The target was a toxin-antitoxin system toxin component of the PIN family, from Cyclobacteriaceae.

Target sequence: MKADFRFVVDTNVLVSVILSPSNTSRLAVEKATNHGVLIFSNETIAELFEVLQREKFDKYVLKEKRVKFGERLIAMSSLIPVSSVLKLSRDPKDDMFLNLAVDGHADYLISGDPDLLVLNPFQNIKIIRPIDFLSEDL

Starting binder sequence: MSREDLSPFSRFLDEFYYEEMLEYAANTGAVFREESERTGDEELKRIAERFEELALEGDKEGIMEYFRELDDMGYLPIYN

Co-folded model of the target and the binder:
Amino acid sequence: MKADFRFVVDTNVLVSVILSPSNTSRLAVEKATNHGVLIFSNETIAELFEVLQREKFDKYVLKEKRVKFGERLIAMSSLIPVSSVLKLSRDPKDDMFLNLAVDGHADYLISGDPDLLVLNPFQNIKIIRPIDFLSEDL
Amino acid sequence: MSREDLSPFSRFLDEFYYEEMLEYAANTGAVFREESERTGDEELKRIAERFEELALEGDKEGIMEYFRELDDMGYLPIYN
């Protein structure tokens, strides 16, 4: 019973949750929220809302509903003040997730990005695809 | 798992999906139809027709199941 796990989730995974009503990303994020808390930084919040507002998603779900999803998700999550500025991967955008995971003491970083996945395990952080996270014993 | 055992976020998602299910089907079906017309791909046309059929029937459970099938086959839009 027990552990309050701390999760960083790649923006692409979070956006996938709302783009269709049944998908692996939704199940993974639900599992995470049932076993602990999602953590965010100011930078990952900004990216989430920038991506949620992109016009290319208008044909799937209305923008105001995508924004409302993001607001509800952040309201149930923990904001971490990130001070690390480490260059940890081949992609500077991925460094944002890794610095958050380190400063926020994440147990998991859930992502489908090969540039992040190749770093697994990173310190005490398990970097894992949504589909593989569904098989984790928490 | 029953609705009462779900986290508050899971309950929010279930309610959101239920309220939006017919719109998800209509919108996604339109995407597949537009792409089938652009490419001539008959499989995309059949997918579009199936969404249109399910939406017309109001079969929310069937729509949910069909989305899962398409996701398993790799047809659903993933953020790019």
């Amino acid at each position: 019973m027990k552990a309050d796990f701390r999760f960083v989730v790649d923006t692409n995974v979070l956006v996938s949750v709302i783009l269709s009503p049944s998908n692996t990303s939704r199940l993974a994020v639900e599992k995470a929220t049932n076993h602990g808390v999602l953590i965010f930084s100011n930078e990952t919040i900004a990216e989430l809302f920038e991506v949620l507002q992109r016009e290319k998603f208008d044909k799937y779900v209305l923008k105001e509903k995508r924004v409302k999803f993001g607001e509800r998700l952040i309201a149930m999550s923990s904001l971490i003040p990130v001070s690390s500025v480490l260059k940890l991967s081949r992609d500077p955008k991925d460094d944002m997730f890794l610095n958050l995971a380190v400063d926020g003491h994440a147990d998991y970083l859930i992502s489908g990005d090969p540039d992040l996945l190749v770093l697994n395990p990173f310190q005490n952080i398990k970097i894992i695809r949504p589909i593989d996270f569904l098989s984790e014993d928490l | 798992m029953s609705r009462e055992d779900l986290s508050p976020f899971s309950r929010f998602l279930d309610e959101f999906y239920y309220e939006e299910m017919l719109e998800y089907a209509a919108n996604t079906g339109a995407v597949f139809r537009e792409e089938s017309e652009r490419t001539g791909d008959e499989e995309l046309k059949r997918i579009a027709e199936r969404f249109e059929e399910l939406a017309l029937e109001g079969d929310k459970e069937g729509i949910m199941e069909y989305f899962r099938e398409l996701d398993d086959m790799g047809y659903l839009p993933i953020y790019n």

None of these binders was made or assayed, so every structure and binding effect described was computed.

Round 1 introduced E20D and M64L into the binder, and the pair was predicted to be tolerated, with little change. The shorter D20 kept the salt bridge to target K65, while L64 touched target P21 but no longer S22. The starting design remained the parent sequence, the best so far and the basis for further mutations.

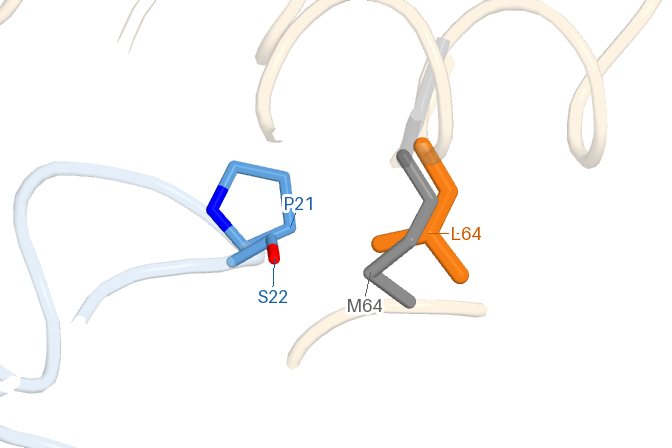
M64L beside target P21 and S22, with the old side chain gray, the new one orange and target residues blue. Only one of the repeated predictions is pictured each time, with dashes for its possible hydrogen bonds; the discussion ignores those that don't recur across predictions.

In round 2, M21Q and Y24R were predicted to be severely damaging. Binder Y24 had hydrogen-bonded to the target's I18 backbone and lain against L19, S20, P21 and V61, with M21 also covering P21. The mutant could not be placed reliably, but polar and charged side chains plausibly suited this largely nonpolar patch poorly.

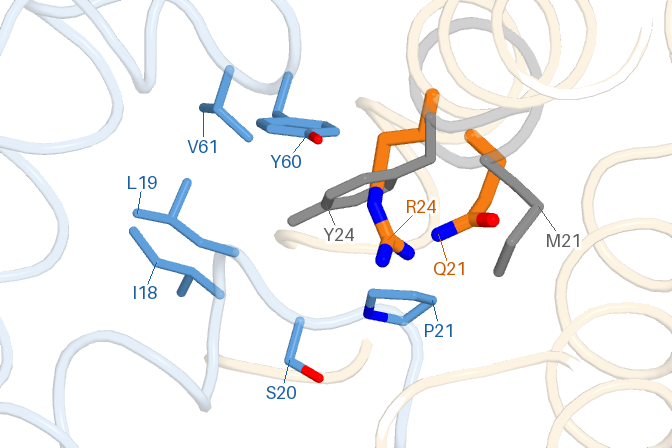
Y24R and M21Q with target I18 to P21, Y60 and V61.

Round 3 combined S10T and N27Y for a predicted loss. Binder T10 touched target E30, as serine had. Y27 reached target K59 and Y60 but gave up asparagine's hydrogen bond to the Y60 backbone, which may have mattered more than the added surface.

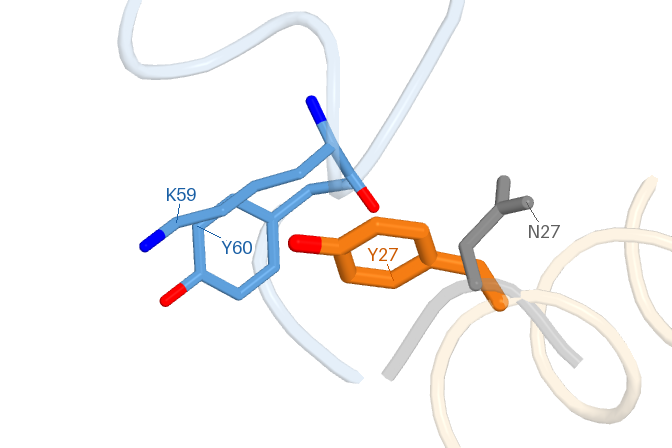
N27Y with target K59 and Y60.

F16M and F67D, in round 4, were expected to reduce affinity. Binder F16 had rested against target I18 and K65, and F67 against S20 and P21. Aromatic rings make good partners for proline, and aspartate offers no comparable surface, although the mutant's position was too uncertain to assign blame.

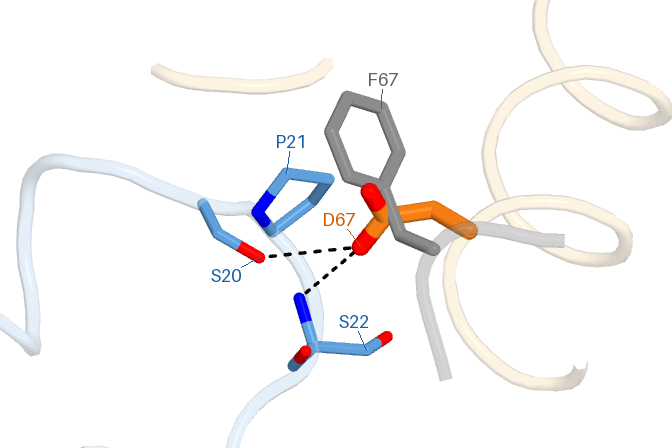
F67D with target S20, P21 and S22.

With Y24F and V31F in round 5, the modelled interface deteriorated, and no dependable binding arrangement emerged. Phenylalanine lacks the hydroxyl that binder Y24 could offer the target's I18 backbone. At position 31, a ring might also have crowded target K59 and Y60, where valine had fitted.

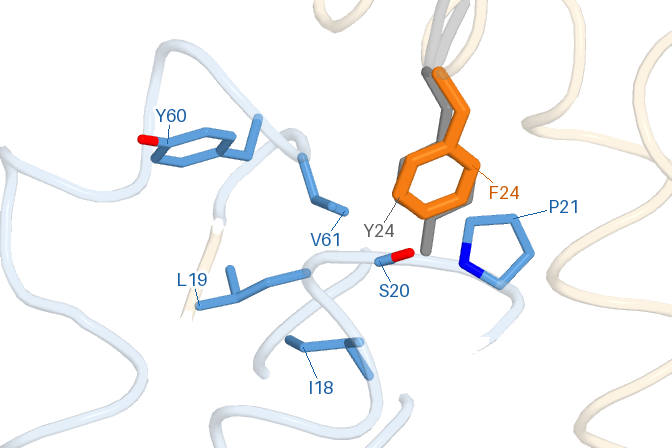
Y24F with target I18 to P21, Y60 and V61.

Round 6 tried Y24W and F67Y, which were expected to hurt. Binder W24 covered the same target stretch but lost the I18 hydrogen bond, and N27 no longer nestled against target Y60. Y67 still met target S20 and P21. Aromatic bulk alone apparently did not reproduce the original fit.

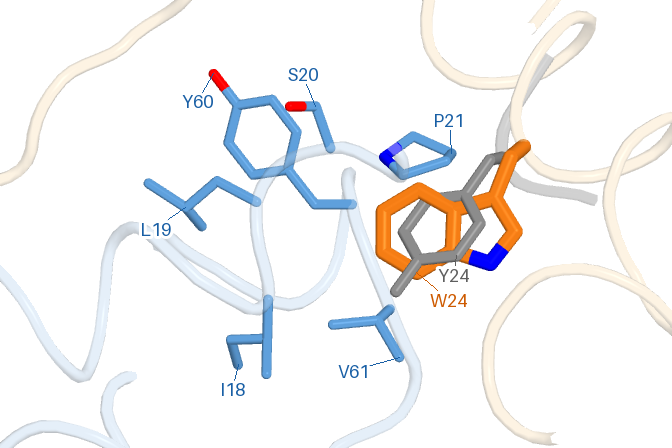
Y24W with target I18 to P21, Y60 and V61.

L13H and M21F brought a large predicted loss in round 7. Binder L13 had sat among target V17, R26, E30 and F69, and M21 against P21. Either new ring might have been awkward to accommodate, but no trustworthy model of the complex was available to show it.

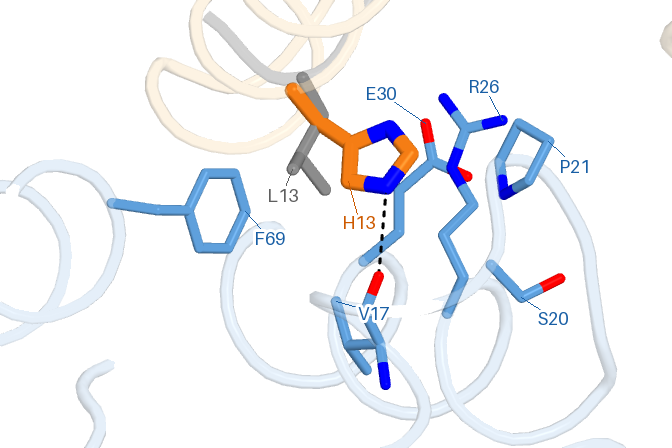
L13H with target V17, S20, P21, R26, E30 and F69.

In round 8, L13A and T28Y were expected to enhance affinity greatly. Binder T28 had only grazed target Y60, whereas Y28 lay against L19 and Y60 and hydrogen-bonded to the L19 backbone. A13 surrendered nearly all of leucine's contacts, while binder F16 gained target F69. The tyrosine offered the clearer explanation, though the smaller alanine may have let the helix settle. Both mutations entered the parent sequence.

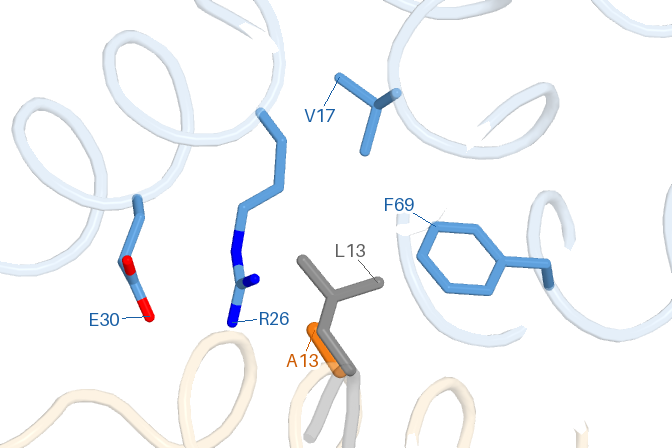
L13A with target V17, R26, E30 and F69.

Round 9 paired E20D with F67Y and was predicted to be highly damaging. Binder D20 retained its salt bridge to target K65 but lost the snug side-chain contact, and Y67 shifted from target S20 toward S22. Binder F16 and Y24 also lost their hold on target I18. Both mutations had caused less disruption in other pairings, so context probably mattered.

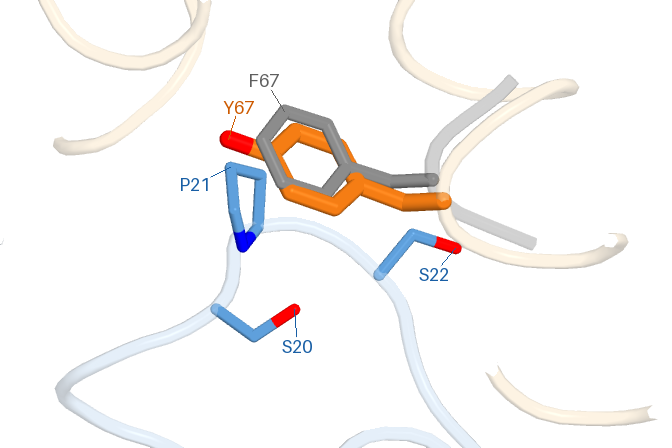
F67Y with target S20, P21 and S22.

A13V and Y28V, in round 10, were expected to reduce affinity sharply, and the binder's placement became uncertain. Valine at 28 could not supply tyrosine's hydrogen bond to target L19 or its broad face against Y60. Valine also favors helices less than alanine does, a possible further cost at 13.

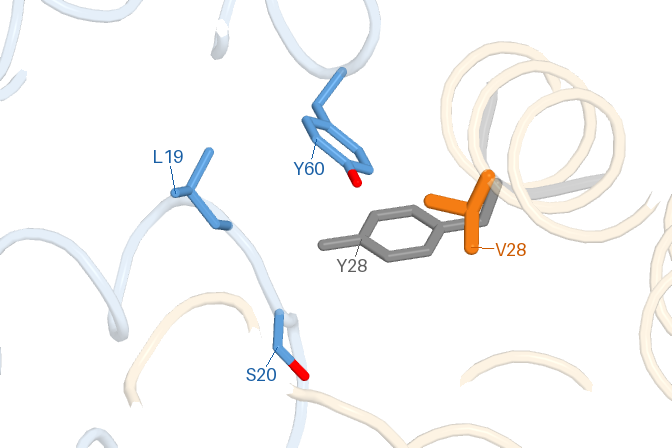
Y28V with target L19, S20 and Y60.

The modelled interface deteriorated markedly in round 11, with F12H and E20L. Binder F12 had covered target F69, R72 and M76, but histidine made no lasting contact. L20 reached target I18 and V61 at the price of the K65 salt bridge. The binder shifted, and its S7 let go of target T33 and N34. The new nonpolar contacts apparently could not compensate.

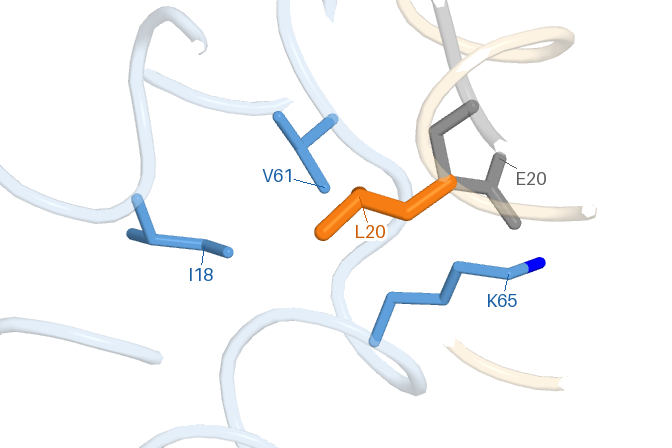
E20L with target I18, V61 and K65.

Round 12 tested F9Y and V31E, a predicted loss. Binder F9 had occupied a mostly hydrophobic site formed by target V29, E30, T33, F69, L73 and M76. Tyrosine lost E30 and M76, perhaps because its hydroxyl fitted poorly. E31 formed a salt bridge with target K59 but left Y60.

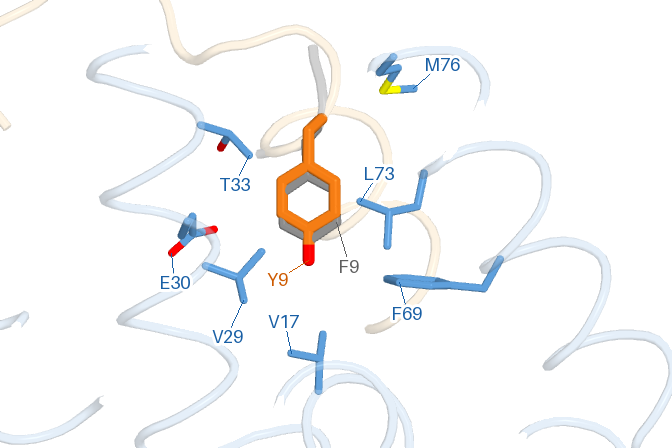
F9Y with target V17, V29, E30, T33, F69, L73 and M76.

M64D and F67Y were expected to hurt in round 13. Binder M64 had covered target P21 and S22, whereas aspartate merely brushed S22. Y67 kept the ring's contacts, and binder Y79 gained others with target V51, R54 and K56. Lost nonpolar cover on P21 was a plausible cause, though F67Y had now appeared in several unfavorable pairs.

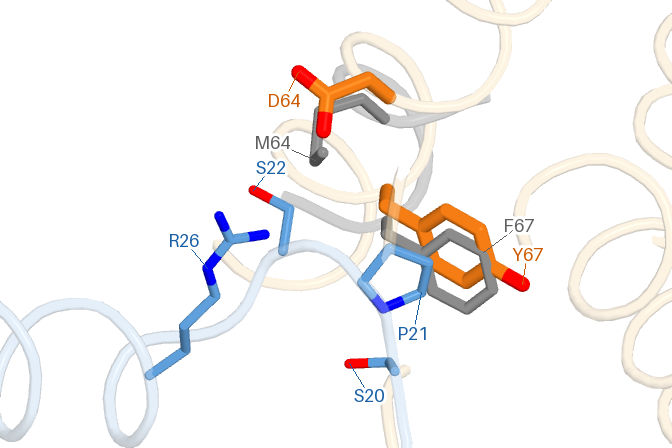
F67Y and M64D with target S20, P21, S22 and R26.

Round 14 introduced Y17W and D71L, which were predicted to be very damaging. Binder W17 touched more of the target, including I18, S20 and F69, but lost tyrosine's hydrogen bond to the V17 backbone. L71 stayed beside target N23 yet could not replace aspartate's hydrogen bonds to T24. Extra bulk seemed a poor trade for these polar interactions.

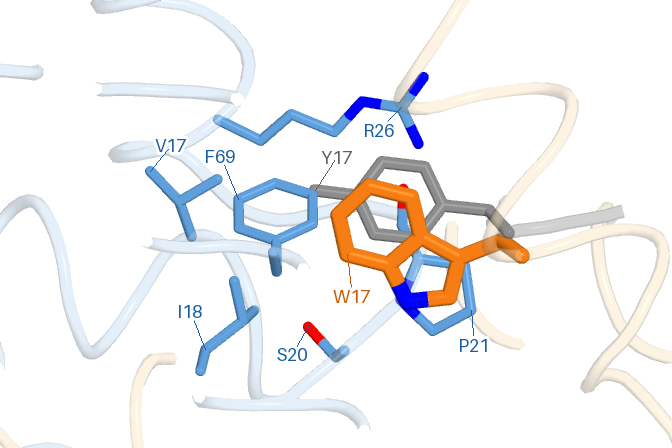
Y17W with target V17, I18, S20, P21, R26 and F69.

In round 15, A13L and Y17R were expected to reduce affinity. Binder L13 recovered its old contacts, and R17 hydrogen-bonded to the target's P21 backbone. However, R17 also placed a positive charge beside target R26, which lost its salt bridge to binder D14. Repulsion may have contributed, as may the return of a larger residue at 13.

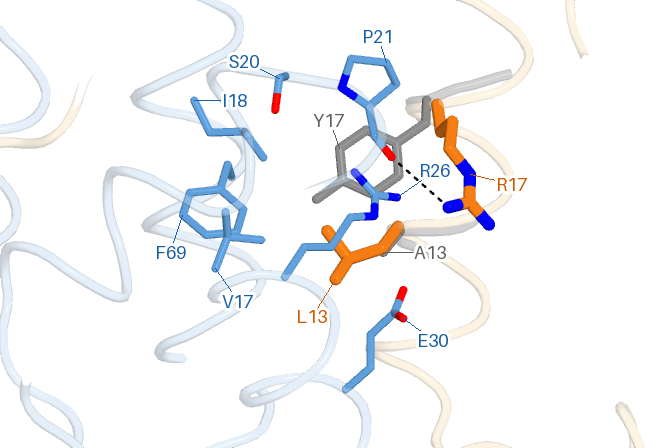
Y17R and A13L with target V17, I18, S20, P21, R26, E30 and F69.

S10E and F16W gave a predicted gain in round 16. Binder E10 kept a hydrogen bond to target N34 and lay more closely against it, despite the like charge of E30 nearby. The backbone of binder D5 replaced S7 as a partner for N34. W16 met target K65 and F69 but not I18. These contacts did not clearly explain the result, and both mutations joined the parent sequence.

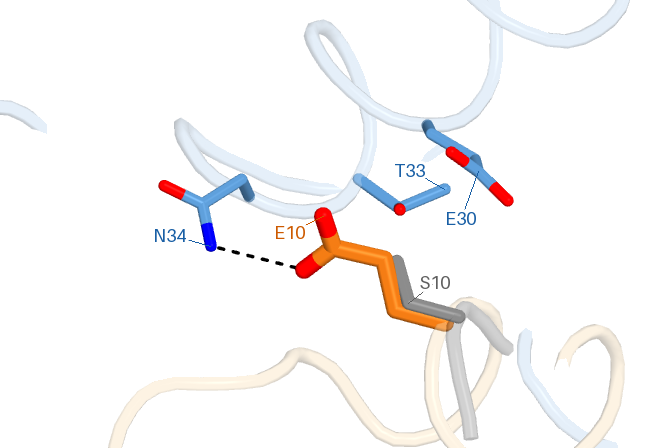
S10E with target E30, T33 and N34.

Round 17 brought F9I and W16D, and a steep predicted loss. Binder I9 no longer reached target E30, F69 or L73, and D16 had no consistent partner. Both mutations removed a ring from target F69, probably leaving that hydrophobic surface poorly covered.

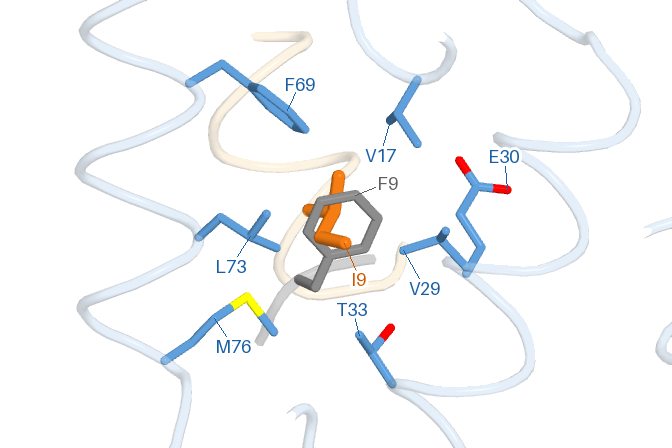
F9I with target V17, V29, E30, T33, F69, L73 and M76.

With F9V and R68K in round 18, the modelled interface deteriorated. Binder V9 retained target T33, L73 and M76 but lost V29, E30 and F69. Position 68 hardly touched the target with either side chain, so an underfilled site at 9 was the likelier cause.

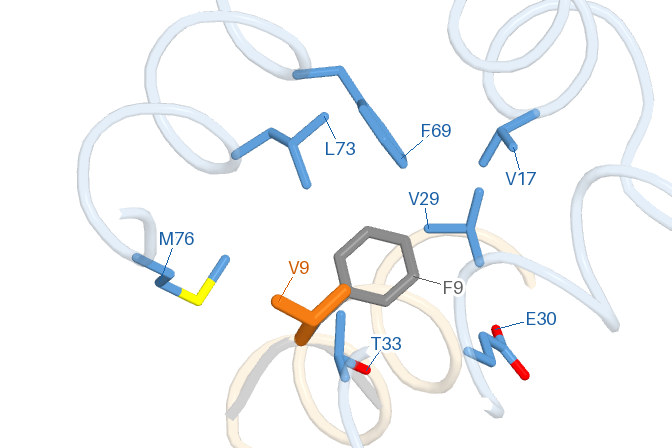
F9V with target V17, V29, E30, T33, F69, L73 and M76.

Y17N and E43T were predicted to be advantageous in round 19 and were carried forward. Binder N17 exchanged tyrosine's hydrogen bond to the target's V17 backbone for bonds to the P21 backbone and R26, although binder D14 lost its R26 salt bridge. A compact, neutral polar group may have suited this spot better than tryptophan or arginine. Position 43 made no stable target contact before or after, but an indirect effect could not be excluded.

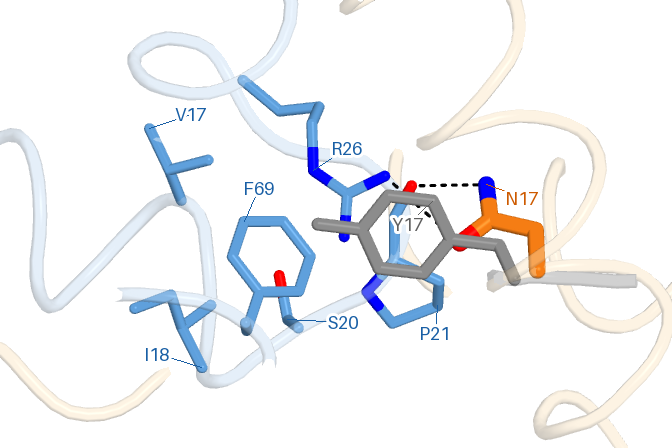
Y17N with target V17, I18, S20, P21, R26 and F69.

The best design overall carried S10E, L13A, F16W, Y17N, T28Y and E43T. It had a confidently modelled interface and was predicted to bind far better than the starting design.

Final binder sequence: MSREDLSPFERFADEWNYEEMLEYAANYGAVFREESERTGDETLKRIAERFEELALEGDKEGIMEYFRELDDMGYLPIYN

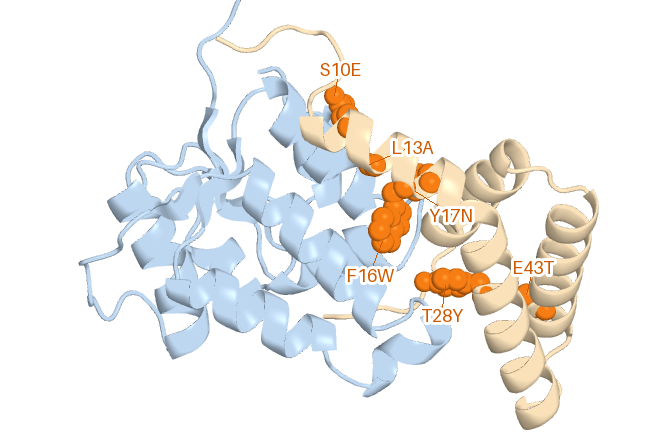
The final complex, with the target pale blue, the binder pale orange and side chains that differ from the start as orange spheres.

Because mutations came in pairs, preferences at single positions remained inferences. The predictions favored a binder whose first helix supplied aromatic rings to two target regions. Around target F69, L73 and M76, these were phenylalanines at 9 and 12 and a large ring at 16. Along target I18 to P21 and Y60, they were tyrosines at 24 and 28, which combined nonpolar cover with hydrogen bonds to the backbone. Binder M21 and F67 added cover over target P21, and V31 sat against K59 and Y60.

Around these, the predictions favored alanine at 13, asparagine at 17 and 27, and acidic residues at 20 and 71, facing target K65 and T24 respectively. Glutamate at 10 was accommodated beside target N34. The predictions argued against shrinking or adding polarity to position 9, replacing either tyrosine, putting aspartate over target P21 or arginine beside R26, and trading hydrogen bonds or the K65 salt bridge for bulk alone.